Target, a DUF2829 domain-containing protein from Hyphomicrobiales: MITSHEAIKAVREGHRIARSGWNGKGMYVYRYDVEGFKPVLVICTASGAHQMGWVFSQDDIFSDDWEIIQ

Starting antibody Fv: VH: EVQLLESGGGVVQPGGSLRLSCAASGFAVSDAMMNWVRQAPGRGLEWVSAITALFGDTYYADSVKGRFTISRDNSKNTLYLQMNSLRAEDTAVYYCAKAVLVIQAGWLLDIIAYWGQGTLVTVSS VL: DIVMTQSPLSLPVTPGEPASISCRSSQSVQLPGGVNALDWYLQKPGQSPQLLIYLASNRASGVPDRFSGSGSGTDFTLKISRVEAEDVGVYYCMQGYQTPYTFGQGTRLEIK

Structure prediction before any mutation:
Amino acid sequence: MITSHEAIKAVREGHRIARSGWNGKGMYVYRYDVEGFKPVLVICTASGAHQMGWVFSQDDIFSDDWEIIQ
Amino acid sequence: EVQLLESGGGVVQPGGSLRLSCAASGFAVSDAMMNWVRQAPGRGLEWVSAITALFGDTYYADSVKGRFTISRDNSKNTLYLQMNSLRAEDTAVYYCAKAVLVIQAGWLLDIIAYWGQGTLVTVSS
Amino acid sequence: DIVMTQSPLSLPVTPGEPASISCRSSQSVQLPGGVNALDWYLQKPGQSPQLLIYLASNRASGVPDRFSGSGSGTDFTLKISRVEAEDVGVYYCMQGYQTPYTFGQGTRLEIK
């Protein structure tokens, strides 16, 4: 498990990140680059849908249960 | 111009194996979600498998899980379907299909938009 | 698995007349924000399928404006305002909401 600081670094570098509680649901967050725009975060939801514009919550920022997926 | 050309179909006995290939041009196979869709003779379409663009995650229809493996070789710009333990019900034309990525209301959605001509697999004793 | 049910399965149409095809899903294929992961394909005789409508109501490139899609949630409709001879073939709806992706059983459109 890693800190939110380490998770932010990993996702900026192109890795997938998730909270430990997301593991059984197949959820993760990743970086997506849109031509002409700054990168955005995308979450893969429990249903497998990909939603742009994911943001860290207060709880996410202050949690140390992050993981790098794969 | 997007083009997809399937090959590797043929006649095989039950329990046998085949590997299908899909040669892609006009795009890098790693930049799109790629799919296999099959159609049994005189029947409707059945989605078989997909591999995602960015992370290469693979998905399968229940009817083929554990028997079929989707993969890609980016250096050859080619998609594959390894089919093992073939059954009579696997007899079909197999289509390679490319998705395009669409953004709508903040969702990223893969839409199957380009299809190859298909390759026939016949599983017969 | 999400089951997609089309009706009718056979649709004879007089040229120049409208046609309507229904597709129903066993559960909602709608994402938040009103996005319906429901696509329509046409397979003309002897050809590979081609995309007609994506996300319920968007026409694919090159598709004539006589084709339109509507619906939400579990109930979807493809309409052809005036059927032409080139529209003959089998029409499929497909949900792209969750794997495994699934097709309807097809609607065969024929000229009377």
């Amino acid at each position: 498990m890693i800190t939110s600081h380490e998770a932010i670094k990993a996702v900026r570098e192109g890795h997938r990140i998730a909270r430990s509680g997301w593991n059984g649901k197949g959820m993760y967050v990743y970086r997506y680059d849109v031509e002409g725009f700054k990168p955005v975060l995308v979450i893969c939801t429990a249903s497998g849908a990909h939603q742009m514009g994911w943001v860290f919550s207060q709880d996410d920022i202050f949690s140390d249960d992050w993981e790098i997926i794969q | 111009e997007v083009q997809l050309l399937e090959s590797g179909g043929g006649v095989v006995q039950p329990g046998g194996s085949l590997r299908l290939s899909c040669a892609a041009s006009g795009f890098a196979v790693s930049d799109a979600m790629m799919n296999w869709v099959r159609q049994a003779p005189g029947r409707g379409l059945e989605w078989v498998s997909a591999i995602t663009a960015l992370f290469g995650d693979t998905y399968y229809a229940d009817s083929v899980k554990g028997r079929f493996t989707i993969s890609r070789d980016n250096s050859k710009n080619t998609l594959y379907l390894q089919m093992n333990s073939l059954r009579a019900e696997d007899t079909a034309v197999y289509y390679c299909a490319k998705a395009v990525l669409v953004i709508q209301a903040g969702w990223l959605l893969d839409i199957i938009a380009y299809w190859g001509q298909g390759t026939l697999v016949t599983v017969s004793s | 698995d999400i089951v997609m049910t089309q009706s009718p399965l056979s649709l004879p149409v007089t040229p120049g007349e409208p046609a309507s095809i229904s597709c129903r899903s066993s559960q909602s294929v709608q994402l938040p924000g009103g996005v319906n992961a429901l696509d329509w394909y046409l397979q003309k005789p002897g050809q590979s399928p081609q995309l007609l409508i994506y996300l319920a109501s968007n026409r694919a490139s090159g598709v004539p404006d006589r084709f339109s899609g509507s619906g939400s949630g579990t109930d979807f409709t493809l309409k052809i305002s005036r059927v032409e001879a080139e529209d003959v073939g089998v029409y499929y709806c497909m949900q792209g909401y969750q794997t495994p992706y699934t097709f309807g059983q097809g609607t065969r459109l024929e000229i009377k």

The site comprised target strand residues Y28, Y30, R31, Y32, V42 and A49 through M52, with loop residues G14 and R16. Numbering is sequential along each chain; antibody residues are marked VH or VL, and the others belong to the target. All structures and binding effects described here were computed rather than measured.

In the starting design, CDR-H2 placed VH L54 against Y30 and VH F55 against R16 and Y30, while VH D57 formed a salt bridge with R16. In CDR-H3, VH L101 met Y32, VH I103 met M52, VH W107 covered T45, A49, H50 and Q51, and VH L108 lay against Y32, V42 and M52. Main-chain hydrogen bonds joined VH G106 to M52 and VH L108 to H50.

## VH G106->N and L108->Y

The variant carrying VH G106->N and L108->Y was set against the parent sequence, and its predicted binding was far inferior. Both original residues had hydrogen-bonded to the target backbone, and the leucine had also occupied a hydrophobic patch. The variant could not be placed reliably on the target. Tyrosine may have been too bulky for the patch, but its effect could not be separated from that of the asparagine. Neither was kept.

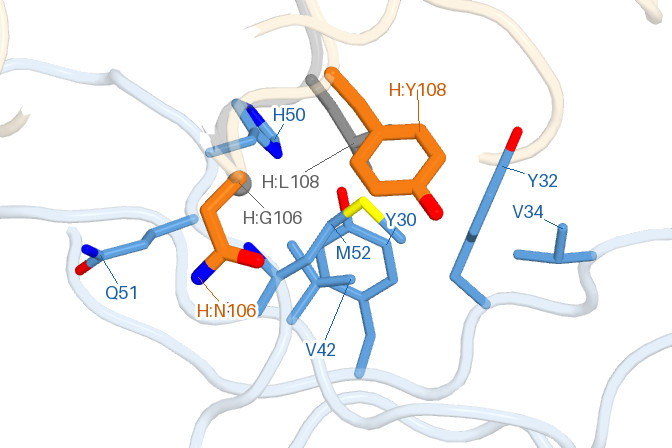
VH G106->N and L108->Y are laid onto the parent's pose near H50, Q51 and M52, with old side chains gray, new ones orange and target residues blue. Throughout, dashed lines are the polar contacts of just the one model drawn; a bond that most other predictions lack is treated as absent in the text.

## VH D57->R

With VH D57->R, the target was expected to be held far more weakly. The aspartate had paired with R16, whereas arginine would bring a second positive charge to that spot. No dependable model of the complex emerged, plausibly because the salt bridge was lost, and the aspartate was retained.

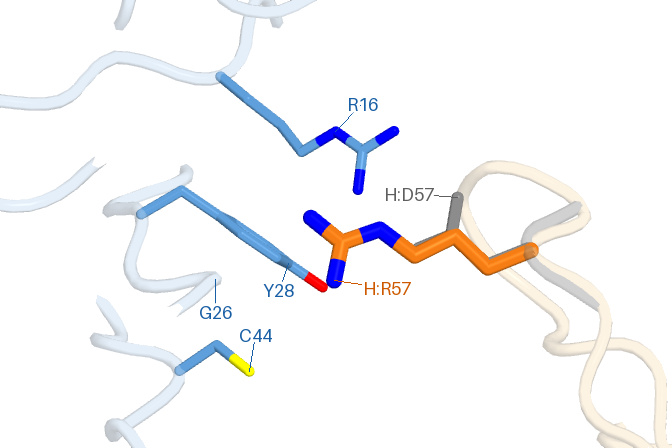
VH D57->R is laid onto the parent's pose beside R16 and Y28.

## VH L54->R

For predicted binding to the target, VH L54->R was beneficial. The leucine had rested on Y30; the arginine instead formed a hydrogen bond to the backbone of R31. Its long side chain ends in a group rich in hydrogen-bond donors, well suited to reaching an exposed carbonyl, and this bond apparently outweighed the nonpolar contact it replaced. The variant became the parent sequence.

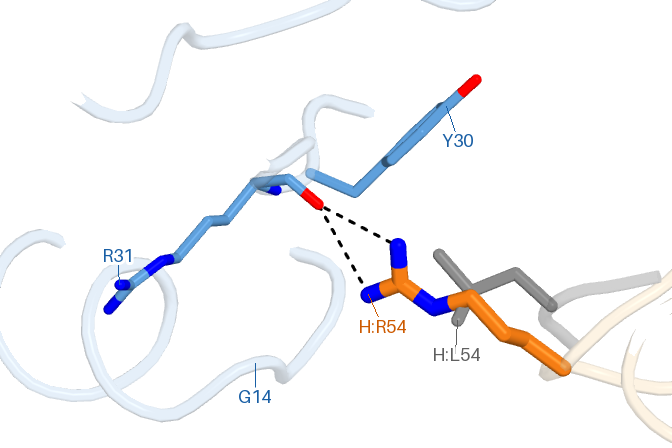
VH L54->R is shown with G14, Y30 and R31.

## VH G106->V and W107->Y

Following VH G106->V and W107->Y, the antibody was predicted to bind more tightly. Valine preserved the main-chain hydrogen bond to M52 and added a contact with Q51, which glycine had no side chain to make. Tyrosine remained against A49 and Q51 but gave up the tryptophan's contact with H50.

Valine favors an extended backbone and may have suited a segment paired with a target strand, although the gain could be assigned only to the two substitutions together. Both joined VH R54 in the parent sequence.

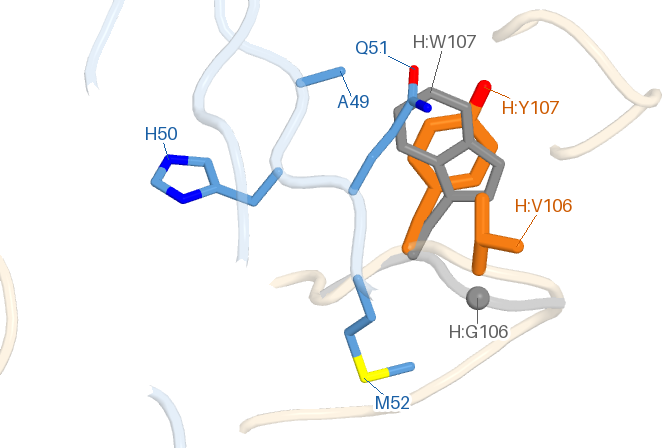
VH G106->V and W107->Y are shown with A49, H50, Q51 and M52.

## VH F55->W and I103->F

Predicted affinity was severely compromised by VH F55->W together with I103->F. Tryptophan still lay against R16 and Y30, and the new phenylalanine still met M52, so the contacts did not explain the loss. One or both larger side chains may have fitted less comfortably against the same partners. The pair was discarded.

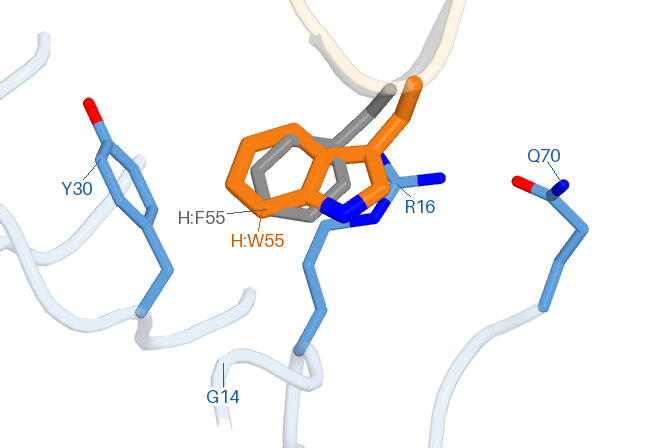
VH F55->W is shown with G14, R16, Y30 and Q70.

## VH Y107->E

When the VH Y107->E variant was compared with the parent sequence, its modelled binding proved inferior. Glutamate formed a hydrogen bond to Q51, but the ring's packing against A49 and Q51 disappeared. A polar bond at a protein surface competes with water, and this one seemingly did not repay the loss of a broad aromatic face. Tyrosine was retained.

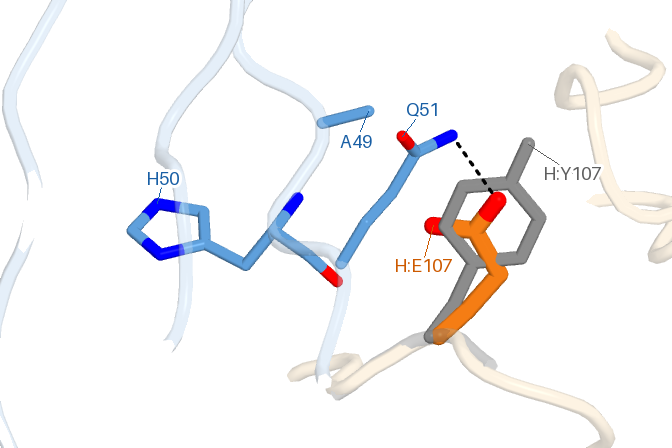
VH Y107->E is shown with A49, H50 and Q51.

## VH L108->K

Had VH L108->K been adopted, the target would have been held far more weakly, according to the prediction. Leucine had nestled among Y32, V42 and M52, while the lysine variant found no credible binding arrangement. Burying a charged amine among these residues would require stripping away its water with little in return, a likely reason for the loss.

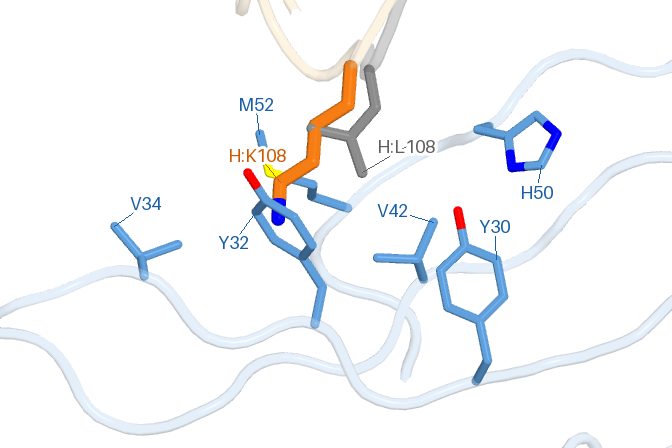
VH L108->K is laid onto the parent's pose among Y32, V42, H50 and M52.

## VH Y107->S

VH Y107->S was detrimental to computed binding. Where tyrosine had covered A49 and Q51, the small serine only grazed H50. Elsewhere, VL P32 came into contact with Q51, but this was evidently insufficient compensation. As with glutamate, the result suggested that the position benefited from a ring lying across the target surface, and the parent sequence was unchanged.

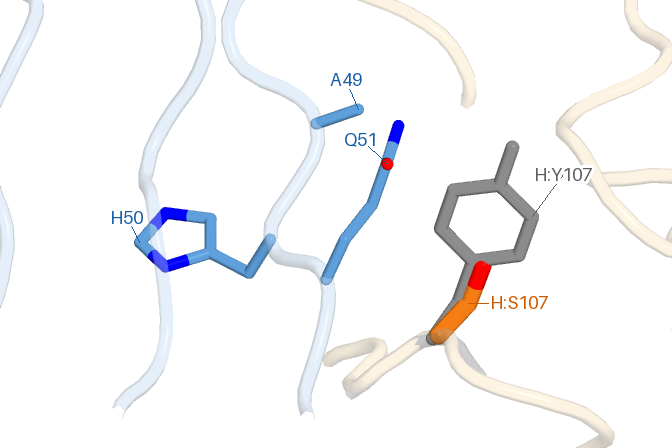
VH Y107->S is shown with A49, H50 and Q51.

## VH L108->N

After VH L108->N, the antibody was expected to bind much less tightly. The leucine's contacts with Y32, V42 and M52 had no trustworthy counterpart, since the variant's position on the target was uncertain. Asparagine is branched at the same carbon as leucine but ends in a polar amide, so a similar outline without hydrophobic character appeared inadequate. It was not adopted.

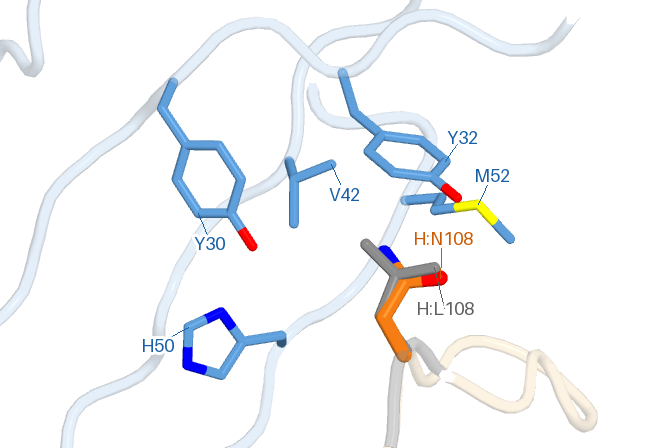
VH L108->N is laid onto the parent's pose among Y32, V42, H50 and M52.

## VH F55->L and VL L31->F

For VH F55->L combined with VL L31->F, predicted affinity was greatly compromised. VH F55 had lain against R16 and Y30, whereas VL L31, in CDR-L1, had only brushed A49. The variant gave no reliable complex. An aromatic ring can interact with both an arginine and a tyrosine in ways that leucine cannot, but the added bulk in VL could also have been responsible. Both substitutions were dropped.

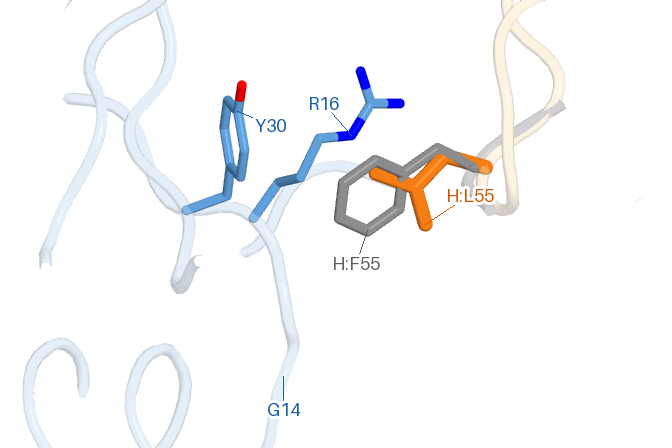
VH F55->L is shown with G14, R16 and Y30.

## VH L108->R

Set against the parent sequence, the VH L108->R variant showed far inferior predicted binding. How it would sit on the target remained unresolved. Like lysine, arginine offered a long, charged side chain to the nonpolar patch formed by Y32, V42 and M52. The residue that had found a backbone partner at VH position 54 seemed ill suited to these surroundings, and leucine stayed.

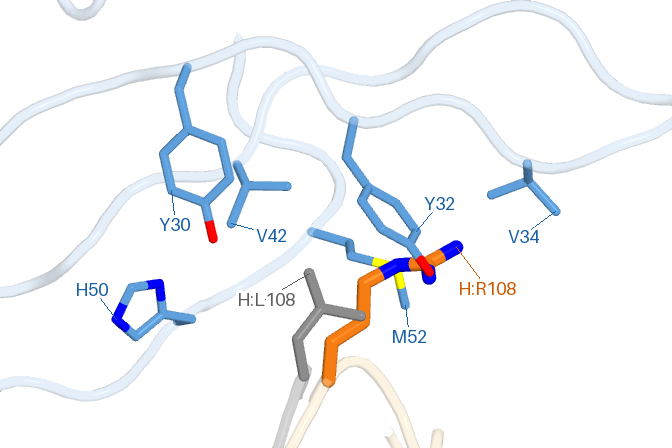
VH L108->R is laid onto the parent's pose among Y32, V42, H50 and M52.

## VH D57->N

With VH D57->N in place, the predicted hold on the target was far weaker. Asparagine preserves the size of aspartate and can still form hydrogen bonds, but it cannot make a salt bridge with R16. That so modest a change left no convincing bound model pointed to the negative charge itself as the important feature. The substitution was not kept.

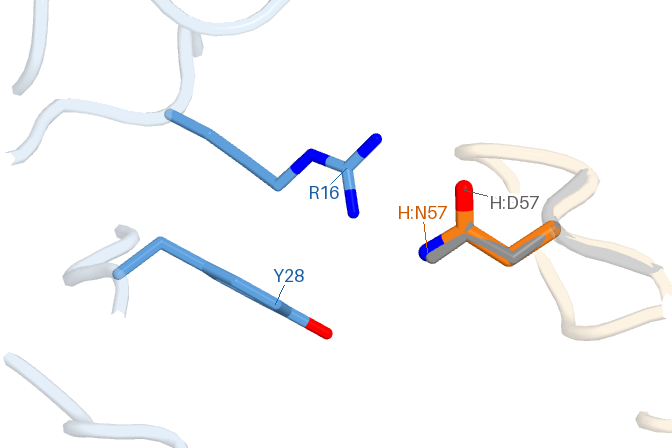
VH D57->N is laid onto the parent's pose beside R16 and Y28.

## VH D57->Y

The computed effect of VH D57->Y on binding was strongly detrimental. Tyrosine might in principle have stacked against R16, but no such arrangement could be established, as the complex was not modelled with confidence. A large neutral ring was apparently no replacement for the compact carboxylate and its salt bridge, and aspartate remained.

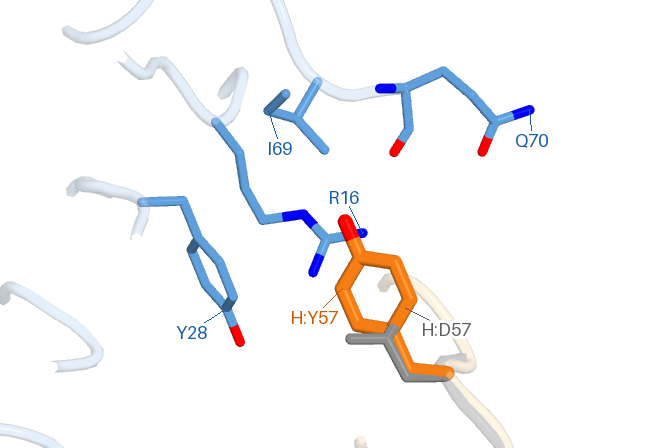
VH D57->Y is laid onto the parent's pose beside R16, Y28, I69 and Q70.

## VH L108->I

Following VH L108->I, the antibody was predicted to bind less tightly, though the loss was smaller than with the polar or charged replacements. Isoleucine kept the contacts with Y32, V42 and M52 and the main-chain hydrogen bond to H50, so these alone did not account for the difference. Hydrophobicity probably preserved the arrangement, while branching closer to the backbone may have filled the patch less well. Leucine was retained.

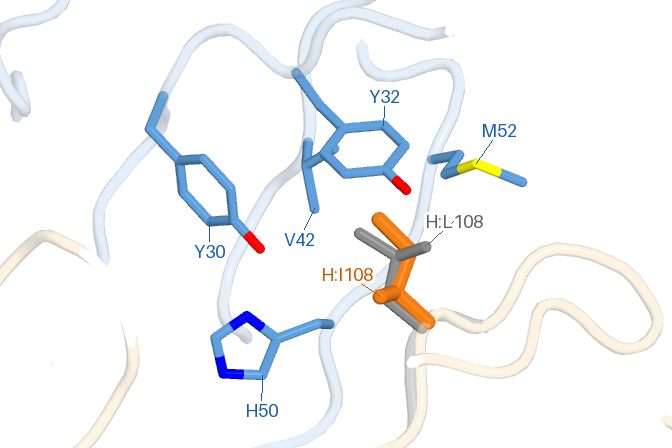
VH L108->I is shown with Y30, Y32, V42, H50 and M52.

## VH D57->T

With VH D57->T, expected affinity was heavily compromised. Threonine offered a short side chain and a neutral hydroxyl in place of the carboxylate that had engaged R16, and its binding mode could not be determined. It shared the lack of a negative charge with arginine, asparagine and tyrosine, the simplest explanation for their common outcome. The parent sequence stood.

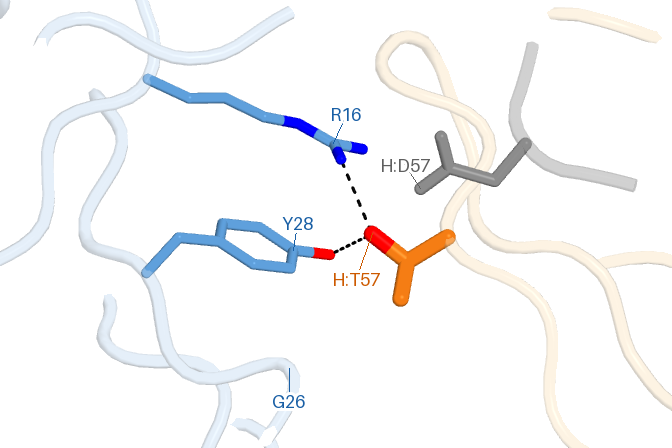
VH D57->T is laid onto the parent's pose beside R16, G26 and Y28.

## VH I103->S and L108->N

The variant with VH I103->S and L108->N was compared with the parent sequence, and its computed binding was far inferior. The pair replaced hydrophobic neighbors of M52 with polar residues, and no reliable complex was obtained. Because VH L108->N had already caused a large predicted loss by itself, the result revealed little about serine at VH position 103. Neither was carried forward.

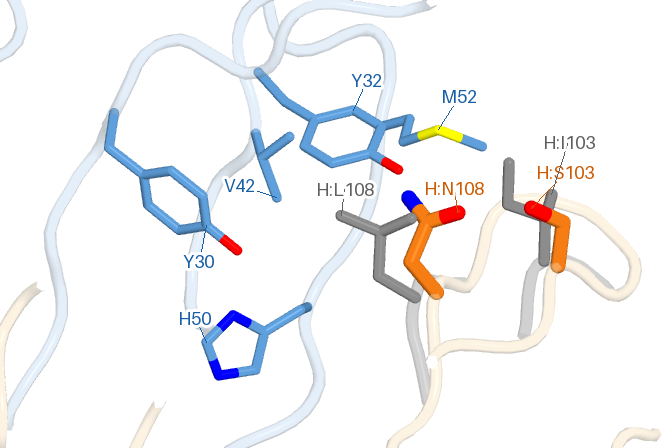
VH I103->S and L108->N are laid onto the parent's pose near Y32, V42, H50 and M52.

## What the predictions favored

The best design carried VH L54->R, G106->V and W107->Y. Its predicted binding was far better than that of the starting design, and its interface was modelled with moderate confidence.

Final antibody Fv: VH: EVQLLESGGGVVQPGGSLRLSCAASGFAVSDAMMNWVRQAPGRGLEWVSAITARFGDTYYADSVKGRFTISRDNSKNTLYLQMNSLRAEDTAVYYCAKAVLVIQAVYLLDIIAYWGQGTLVTVSS VL: DIVMTQSPLSLPVTPGEPASISCRSSQSVQLPGGVNALDWYLQKPGQSPQLLIYLASNRASGVPDRFSGSGSGTDFTLKISRVEAEDVGVYYCMQGYQTPYTFGQGTRLEIK

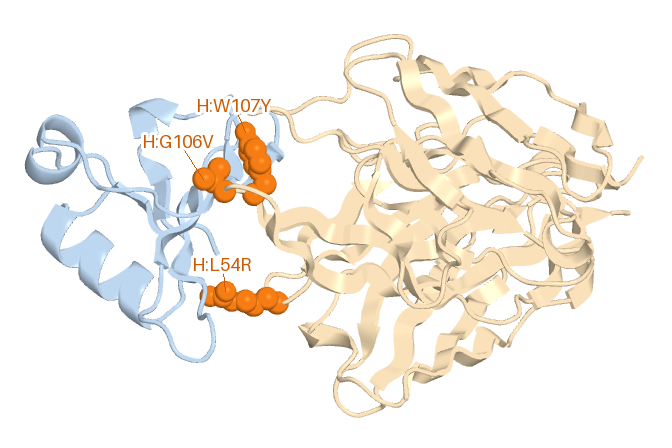
The whole final complex is shown with the target pale blue, the antibody pale orange and the side chains that differ from the start as orange spheres.

In CDR-H2, the predictions favored a negatively charged aspartate at VH 57 opposite R16, and an arginine at VH 54 reaching the backbone of R31. Phenylalanine at VH 55 covered R16 and Y30, although its alternatives were examined only in combination with other substitutions.

In CDR-H3, they favored leucine at VH 108 against Y32, V42 and M52, with valine at VH 106 and tyrosine at VH 107 sharing Q51, and the tyrosine extending to A49. Main-chain hydrogen bonds to H50 and M52 secured this segment. VH L101 and I103 supplied further nonpolar contacts, but their individual contributions were not isolated.

The changes to avoid, by these predictions, were removal of the negative charge at VH 57, polar or charged side chains at VH 108, and small or acidic replacements for the ring at VH 107. Even where the contacts were preserved, isoleucine at VH 108 and joint enlargement of VH 55 and 103 were disfavored, suggesting that this target required a close match in shape as well as in chemistry.